Engineer: The target is a Bet v I/Major latex protein domain-containing protein from Cucumis: MMESDSIEKKFKLKHSSAEKFYGFLRNDLGDLVKMFPDVYKTIEVVEGRTFSSGSVVHFQYHLGDQVVSEKWLIKVADDAKKCIVYEAVEGDMLNYYKMLRARVEAVNGRSNEIGESFAEWTVEFEKADENVPLPQTHLDLFVEMSKAVDAYCFSCSK

The starting nanobody, numbered sequentially along its chain, is: QVQLVESGGGLVQPGGSLRLSCVASGFTSSNAVVNWFRQAPGKEREFVAGVMFIFNQIYYADSVKGRFTVSRDDAKNTVYLQMNSLKPEDTGVYYCKRFDGKRGLELWGQGTQVTVSS

In silico complex, binder last:
Amino acid sequence: MMESDSIEKKFKLKHSSAEKFYGFLRNDLGDLVKMFPDVYKTIEVVEGRTFSSGSVVHFQYHLGDQVVSEKWLIKVADDAKKCIVYEAVEGDMLNYYKMLRARVEAVNGRSNEIGESFAEWTVEFEKADENVPLPQTHLDLFVEMSKAVDAYCFSCSK
Amino acid sequence: QVQLVESGGGLVQPGGSLRLSCVASGFTSSNAVVNWFRQAPGKEREFVAGVMFIFNQIYYADSVKGRFTVSRDDAKNTVYLQMNSLKPEDTGVYYCKRFDGKRGLELWGQGTQVTVSS
């Protein structure tokens, strides 16, 4: 049996505060579909009422000529820490990962200046087979989502 | 009958090129992981390169980055390993391994010999 492992990446927010970035994830994530329809097809709560702990989010995105469909359970939504933990519950990726969990934390910098905050993503996983690669595609997708949110926050502020 | 067959190996001079093929017969899968391994005489089998089909995620061992390229032809159920700028240390038997996570099926090929020498 493969043991669990993790990969991580920080994305420096160019336009949004940690609070604004986190608030978007908690309240407005579905708006990305309208803003970036070439990337996102569906971002909807399909079990539960909001982007809150216990809810399941249906996430569909374009990858080349394909639409990939996944469902993610929100295990934790901690507003004080600006931290959300998602766990994959449906999708083809579960044929290759017995467990796939993504955590984001929006972190303020040491200064009040714009561009000092970041989004820290950690993808925790357990491979179904020793030769399955690290889930770099999912880490990259979450970082790209952070870029989209940050860009949207800039557009909305103007 | 389900088979995985490598081909394209041979003898080549340093700096030369070869293209290996890994052909799967007896099933179709859009959700596979195909990895290339190699084993030099007296050494452990080592990872070379691979592809995870569902995300077209291609990855390489550090020793081959920039010299080797993975590609696929889904109509032929084939994964290719294009090996350029070959070095004597690339010598070995090259194996492909295919894992179909949807079926829980794992296959190894029999191997194809690559020899790089002057």

Analyst: The structures and binding outcomes here are all predictions, with no measured affinities behind them.

Engineer: The first trial changes the binder's Val33 to Thr in CDR1 and Gly101 to Thr in CDR3. What happens?

Analyst: The pair is predicted to bind far more weakly. In the parent sequence, Val33 rests against the target's Tyr96 and Pro133, and the Gly101 backbone hydrogen-bonds to that tyrosine. The variant has no reliable pose. Added polarity at 33 or added bulk at 101 could be responsible.

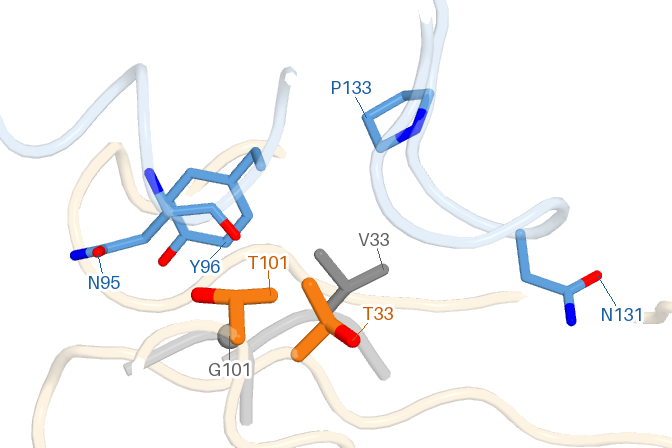
Val33 to Thr and Gly101 to Thr near the target's Tyr96 and Pro133, with old side chains gray, new ones orange and target residues blue. Each close-up shows one of several predicted models, with close polar atoms joined by dashes; a bond that most other predictions lack is treated as absent in the text.

Engineer: What about Ala32 to Asp in CDR1, with Phe55 to Asn in CDR2?

Analyst: That scores about level with the parent sequence, which stays. Position 32 loses its backbone hydrogen bond to the target's Tyr96. Phe55 lies against the target's Leu63, Met93, Thr137 and His138, whereas Asn reaches only Thr137, though the binder's Met52 picks up Met93. The contacts don't explain why these losses cost so little.

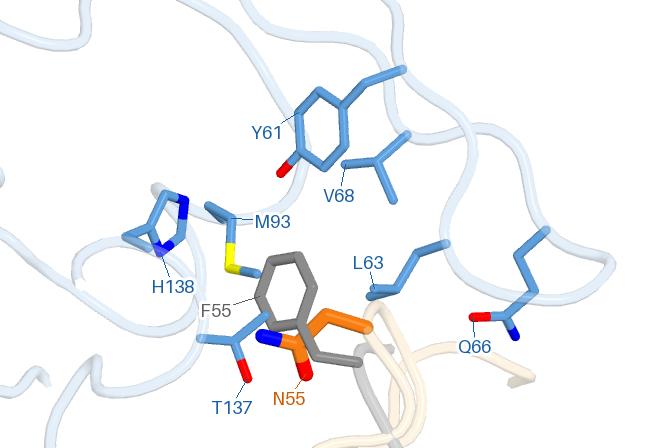
Phe55 to Asn, with the target's Leu63, Met93, Thr137 and His138.

Engineer: And Asn35 to Glu, in CDR1?

Analyst: It brings a large predicted loss. Asn35 hydrogen-bonds to the backbone of the target's Asn131, and the variant cannot be placed with confidence. Glu is longer, charged and lacks an amide to donate a hydrogen bond, so it may be unable to keep that link.

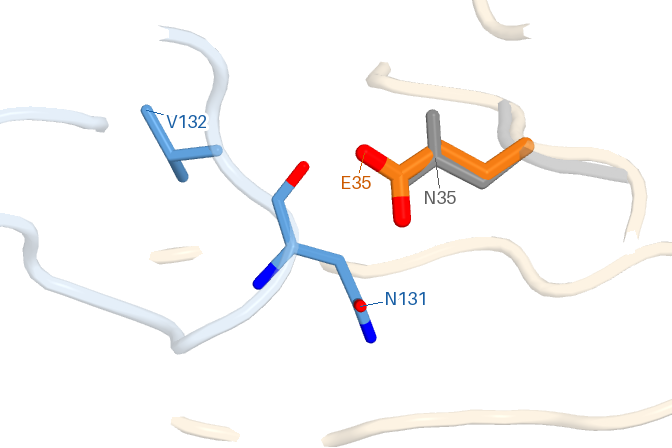
Asn35 to Glu, laid onto the parent's pose beside the target's Asn131 and Val132.

Engineer: How does Asp100 to Phe in CDR3 fare?

Analyst: The calculation strongly disfavors it. Asp100 only grazes the target's Tyr96, and Phe yields no dependable pose. So slight a contact doesn't explain the result, though Asp might help shape the loop.

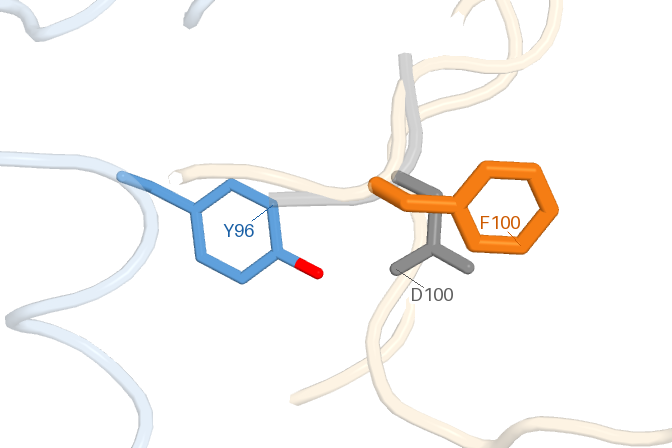
Asp100 to Phe, near the target's Tyr96.

Engineer: Suppose Asp100 to Tyr comes with Tyr59 to Leu in CDR2.

Analyst: That scores far below the parent sequence. Tyr59 sits against the target's Pro133, a favorable pairing of aromatic ring and proline, while the variant's placement is uncertain. Another aromatic at 100 could account for the loss by itself, so the effect of Leu59 is unknown.

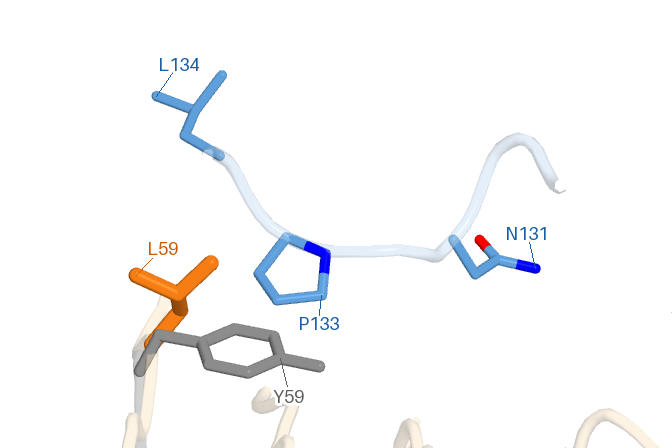
Tyr59 to Leu, laid onto the parent's pose near the target's Pro133 and Leu134.

Engineer: What does Gly101 to Leu do alone?

Analyst: It is predicted to impair binding severely, leaving no convincing pose. Glycine allows backbone angles that other residues resist, and the hydrogen bond to the target's Tyr96 may depend on that freedom. This would also fit the earlier variant carrying Thr here.

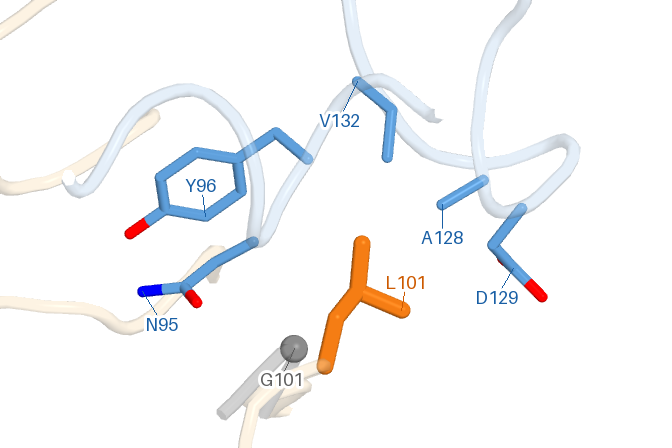
Gly101 to Leu, with the target's Asn95, Tyr96 and Asp129.

Engineer: And Val33 to Tyr?

Analyst: Much weaker binding is predicted. Valine fits against the target's Tyr96 and Pro133, but with tyrosine no clear arrangement emerges. The space probably suits a compact nonpolar side chain.

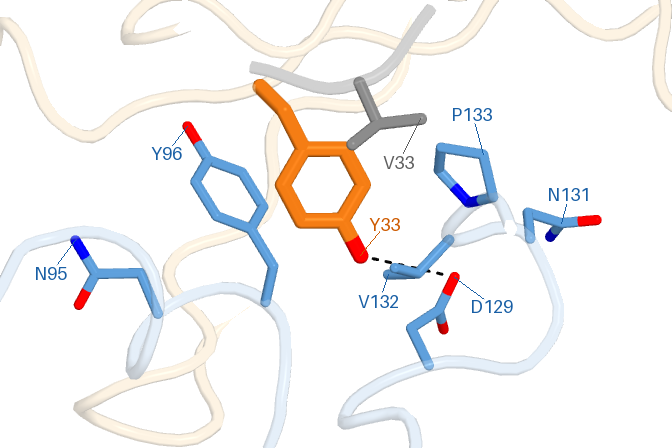
Val33 to Tyr, among the target's Tyr96, Val132 and Pro133.

Engineer: What about Asn31 to Val in CDR1?

Analyst: It is heavily disfavored by the calculation. Asn31 hydrogen-bonds to the target's Asp92, and meets Tyr96 through both packing and a backbone hydrogen bond. The variant has no trustworthy pose. Valine's branched, nonpolar shape may sit poorly here, but which interaction matters is unclear.

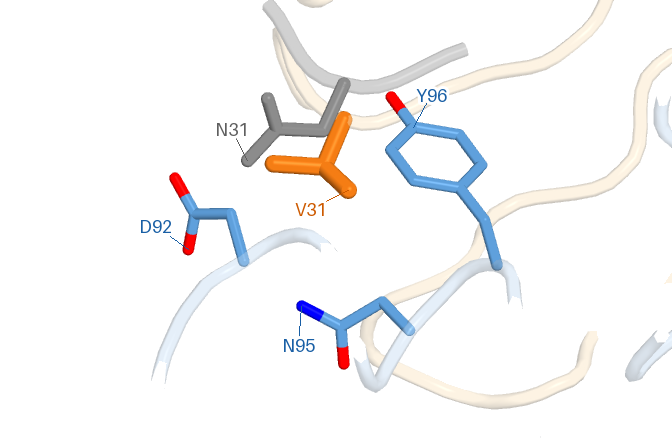
Asn31 to Val, beside the target's Asp92, Asn95 and Tyr96.

Engineer: Next is Gln57 to Ile in CDR2, with Phe99 to Gly in CDR3.

Analyst: Together they give a steep predicted loss. Gln57 lies on the target's Pro133 and hydrogen-bonds to Thr137 and the Leu134 backbone. Phe99 packs against the target's Tyr96, Asp129 and Val132. The variant's pose is unresolved, but Ile has no polar group and Gly no side chain, so either could contribute.

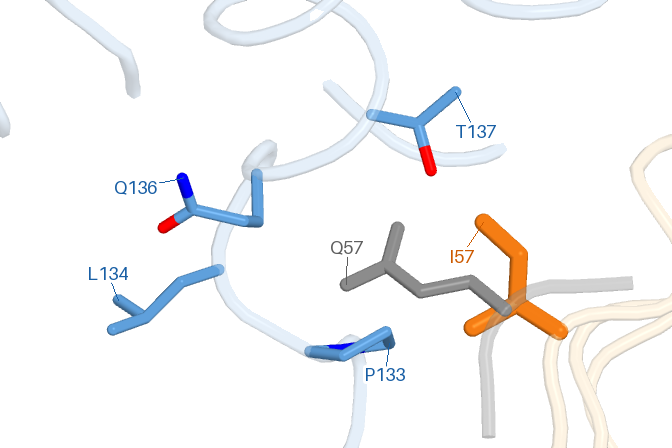
Gln57 to Ile, with the target's Pro133, Leu134 and Thr137.

Engineer: Back in CDR1, how does Asn35 to Leu do?

Analyst: It falls far below the parent sequence, with no reliable placement. Leu is near Asn in size, but its side chain cannot hydrogen-bond to the target's Asn131 backbone. Taken with Glu, this suggests a need for the short, neutral amide.

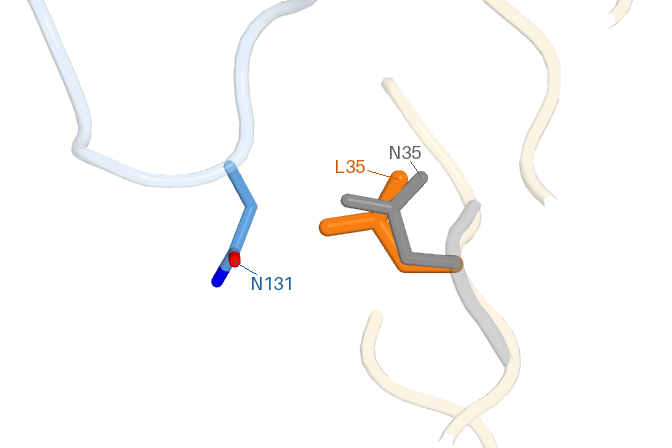
Asn35 to Leu, laid onto the parent's pose next to the target's Asn131.

Engineer: What about Phe55 to Leu?

Analyst: It is predicted to bind more tightly, and becomes the parent sequence. Leu keeps contact with the target's Leu63, Thr137 and His138 but gives up Met93. The binder's Gln57 gains a hydrogen bond to the Thr137 backbone, while Asn31 loses its bond to the target's Asp92. Perhaps Leu lets CDR2 settle differently, though the contacts give no clear cause.

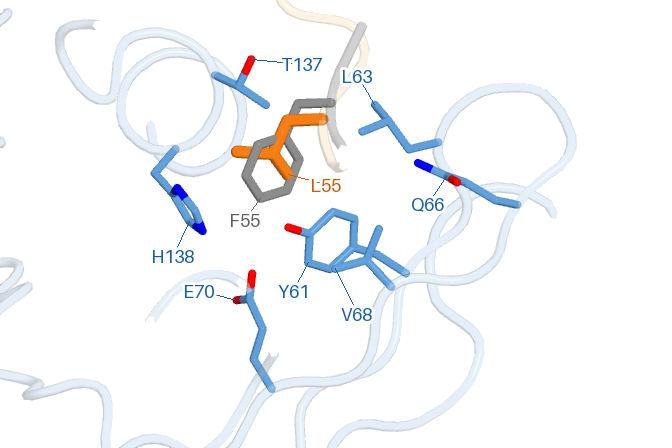
Phe55 to Leu, among the target's Leu63, Val68, Thr137 and His138.

Engineer: With Leu55 in place, what does Phe99 to Leu do?

Analyst: The calculation disfavors it by a wide margin. Phe99 spans the target's Tyr96, Asp129 and Val132, and the Leu variant cannot be positioned reliably. In this parent sequence, the smaller side chain may provide too little packing.

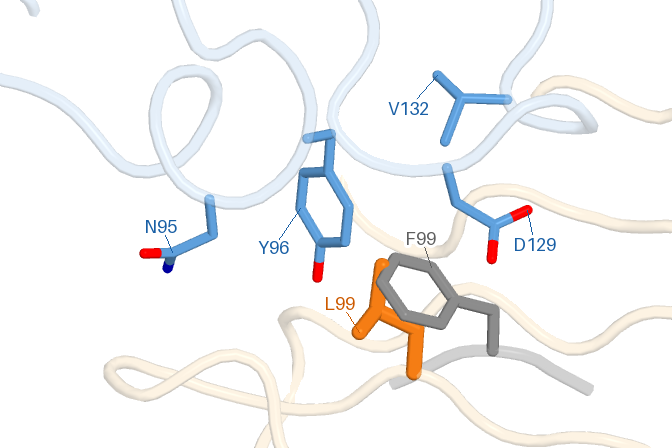
Phe99 to Leu, with the target's Tyr96, Asp129 and Val132.

Engineer: And Gln57 to Lys?

Analyst: That is predicted to bind much more weakly. Gln57 now touches the target's Pro133 and hydrogen-bonds to the Leu134 backbone and to both backbone and side chain of Thr137. Lys gives no credible pose. An amide can both donate and accept hydrogen bonds, which lysine's charged tip cannot, and that may be what this site needs.

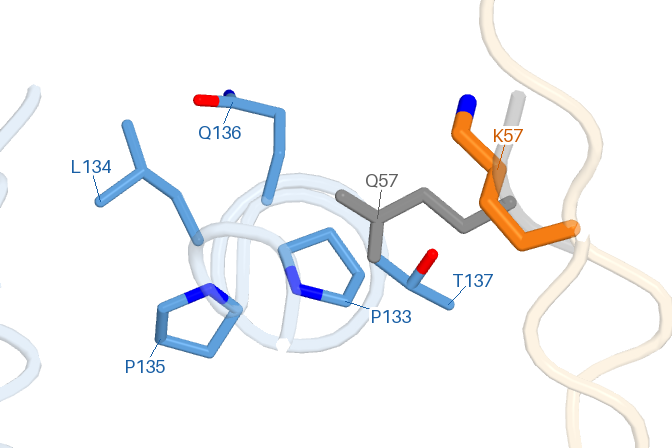
Gln57 to Lys, along the target's Pro133, Leu134 and Thr137.

Engineer: How about Lys97 to Ser in CDR3?

Analyst: It is a predicted gain, so Ser97 joins Leu55 in the parent sequence. Lys97 forms a salt bridge with the target's Glu130 and presses on Asn131, while Ser loses the bridge and only brushes Asn131. The binder's Glu106 now hydrogen-bonds to Asn131, and Leu55 and Phe99 reach the target's Val68 and Ala128 respectively, though Gln57 loses its bond to the Thr137 backbone. The room freed near Asn131 may be worth more than the salt bridge.

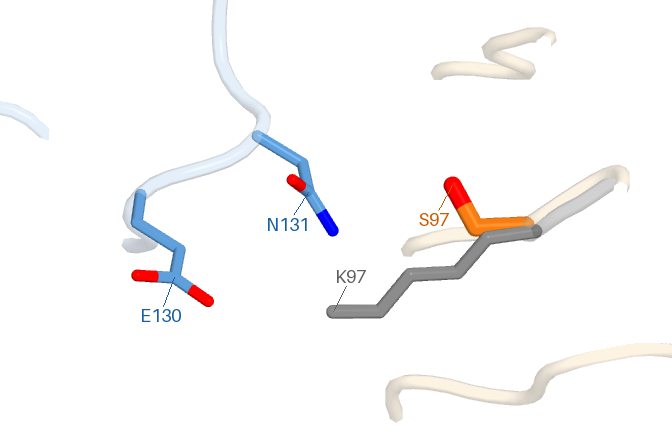
Lys97 to Ser, beside the target's Glu130 and Asn131.

Engineer: What happens with Ile54 to Leu and Leu55 to Tyr, both in CDR2?

Analyst: The pair is predicted to improve binding, and both are carried forward. Tyr55 keeps the target's Leu63, Thr137 and His138, trades Val68 for Met93, and adds hydrogen bonds to Glu70 and His138. Position 54 stays against the target's Asp92 and Met93 but loses Tyr96 and a backbone hydrogen bond to Gln66. The binder's Phe99 also leaves Ala128. A ring with a hydroxyl plausibly suits this partly polar pocket, but neither change is isolated.

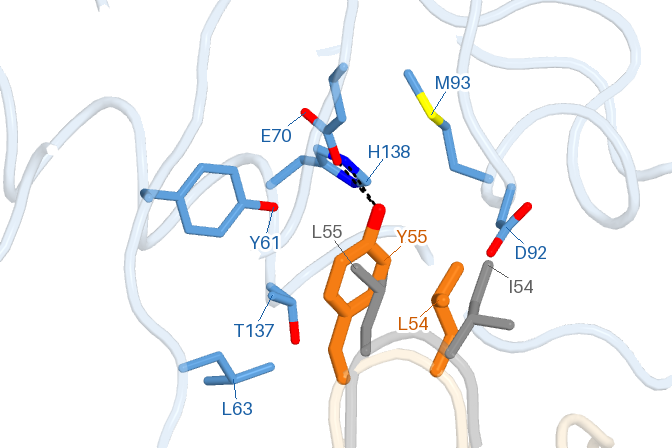
Ile54 to Leu and Leu55 to Tyr, with the target's Leu63, Glu70, Asp92, Met93 and His138.

Engineer: What about Phe99 to Leu together with Glu106 to Lys in CDR3?

Analyst: The predicted binding is essentially unchanged, so the parent sequence stays. Leu99 keeps the target's Tyr96 and Asp129 but loses Val132. Glu106 sits near the like-charged Asp129, whereas Lys forms salt bridges with Asp129 and Glu130, giving up the hydrogen bond to Asn131. The binder's Phe37 and Ser97 engage Asn131 instead, and Asn31 loses its backbone bond to Tyr96. Better charge pairing may offset poorer packing, although the parent has also changed since the trial of Leu99 alone.

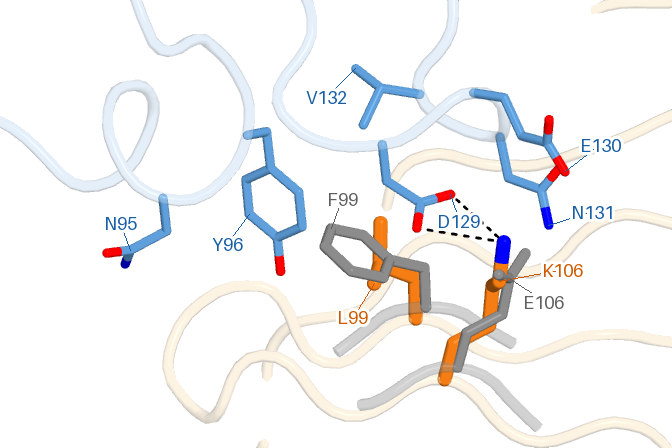
Phe99 to Leu and Glu106 to Lys, with the target's Tyr96, Asp129, Glu130 and Asn131.

Engineer: And Asn31 to Ser with Val33 to Ile?

Analyst: That scores far below the parent sequence. Ser31 keeps the backbone hydrogen bond to the target's Tyr96 and adds one from its side chain. Ile33 retains Tyr96 but swaps the target's Pro133 for Val132, which the binder's Phe99 loses, while Leu54 gains Tyr96. Ile may crowd Phe99, but these shifts don't readily explain so large a loss, and either change could be responsible.

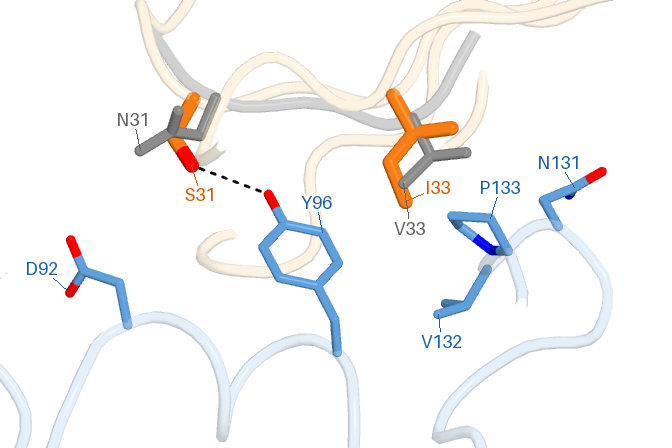
Asn31 to Ser and Val33 to Ile, near the target's Tyr96, Val132 and Pro133.

Engineer: Which design comes out best, and what does this target want?

Analyst: The best carries Ile54 to Leu, Phe55 to Tyr and Lys97 to Ser. It has a confidently modelled interface and is predicted to bind far more tightly than the start.

Its sequence is: QVQLVESGGGLVQPGGSLRLSCVASGFTSSNAVVNWFRQAPGKEREFVAGVMFLYNQIYYADSVKGRFTVSRDDAKNTVYLQMNSLKPEDTGVYYCSRFDGKRGLELWGQGTQVTVSS

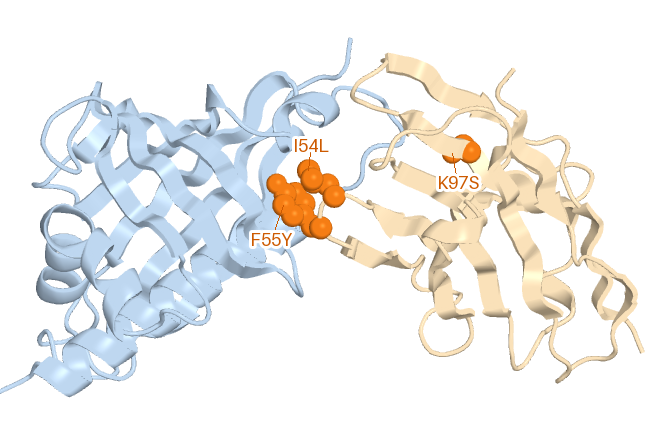
The whole final complex, with the target pale blue, the binder pale orange and the side chains that differ from the start as orange spheres.

Analyst: Around the target's Tyr96 and Pro133, the predictions favor keeping the binder's Asn31, compact Val33, aromatic Phe99 and flexible Gly101, with Met52 and Tyr59 also supplying packing. They favor neutral amides at 35 and 57, which hydrogen-bond to the target's Asn131 backbone and to Leu134 and Thr137 respectively. Gains come from a small Ser at 97 and from Tyr55, reaching the target's Glu70 and His138, paired with Leu54. Lys106 complements the target's acidic Asp129 and Glu130, but only breaks even alongside Leu99. The predictions argue against bulk at 33 or 101, aromatics at 100, and charged or purely nonpolar replacements for the amides at 35 and 57.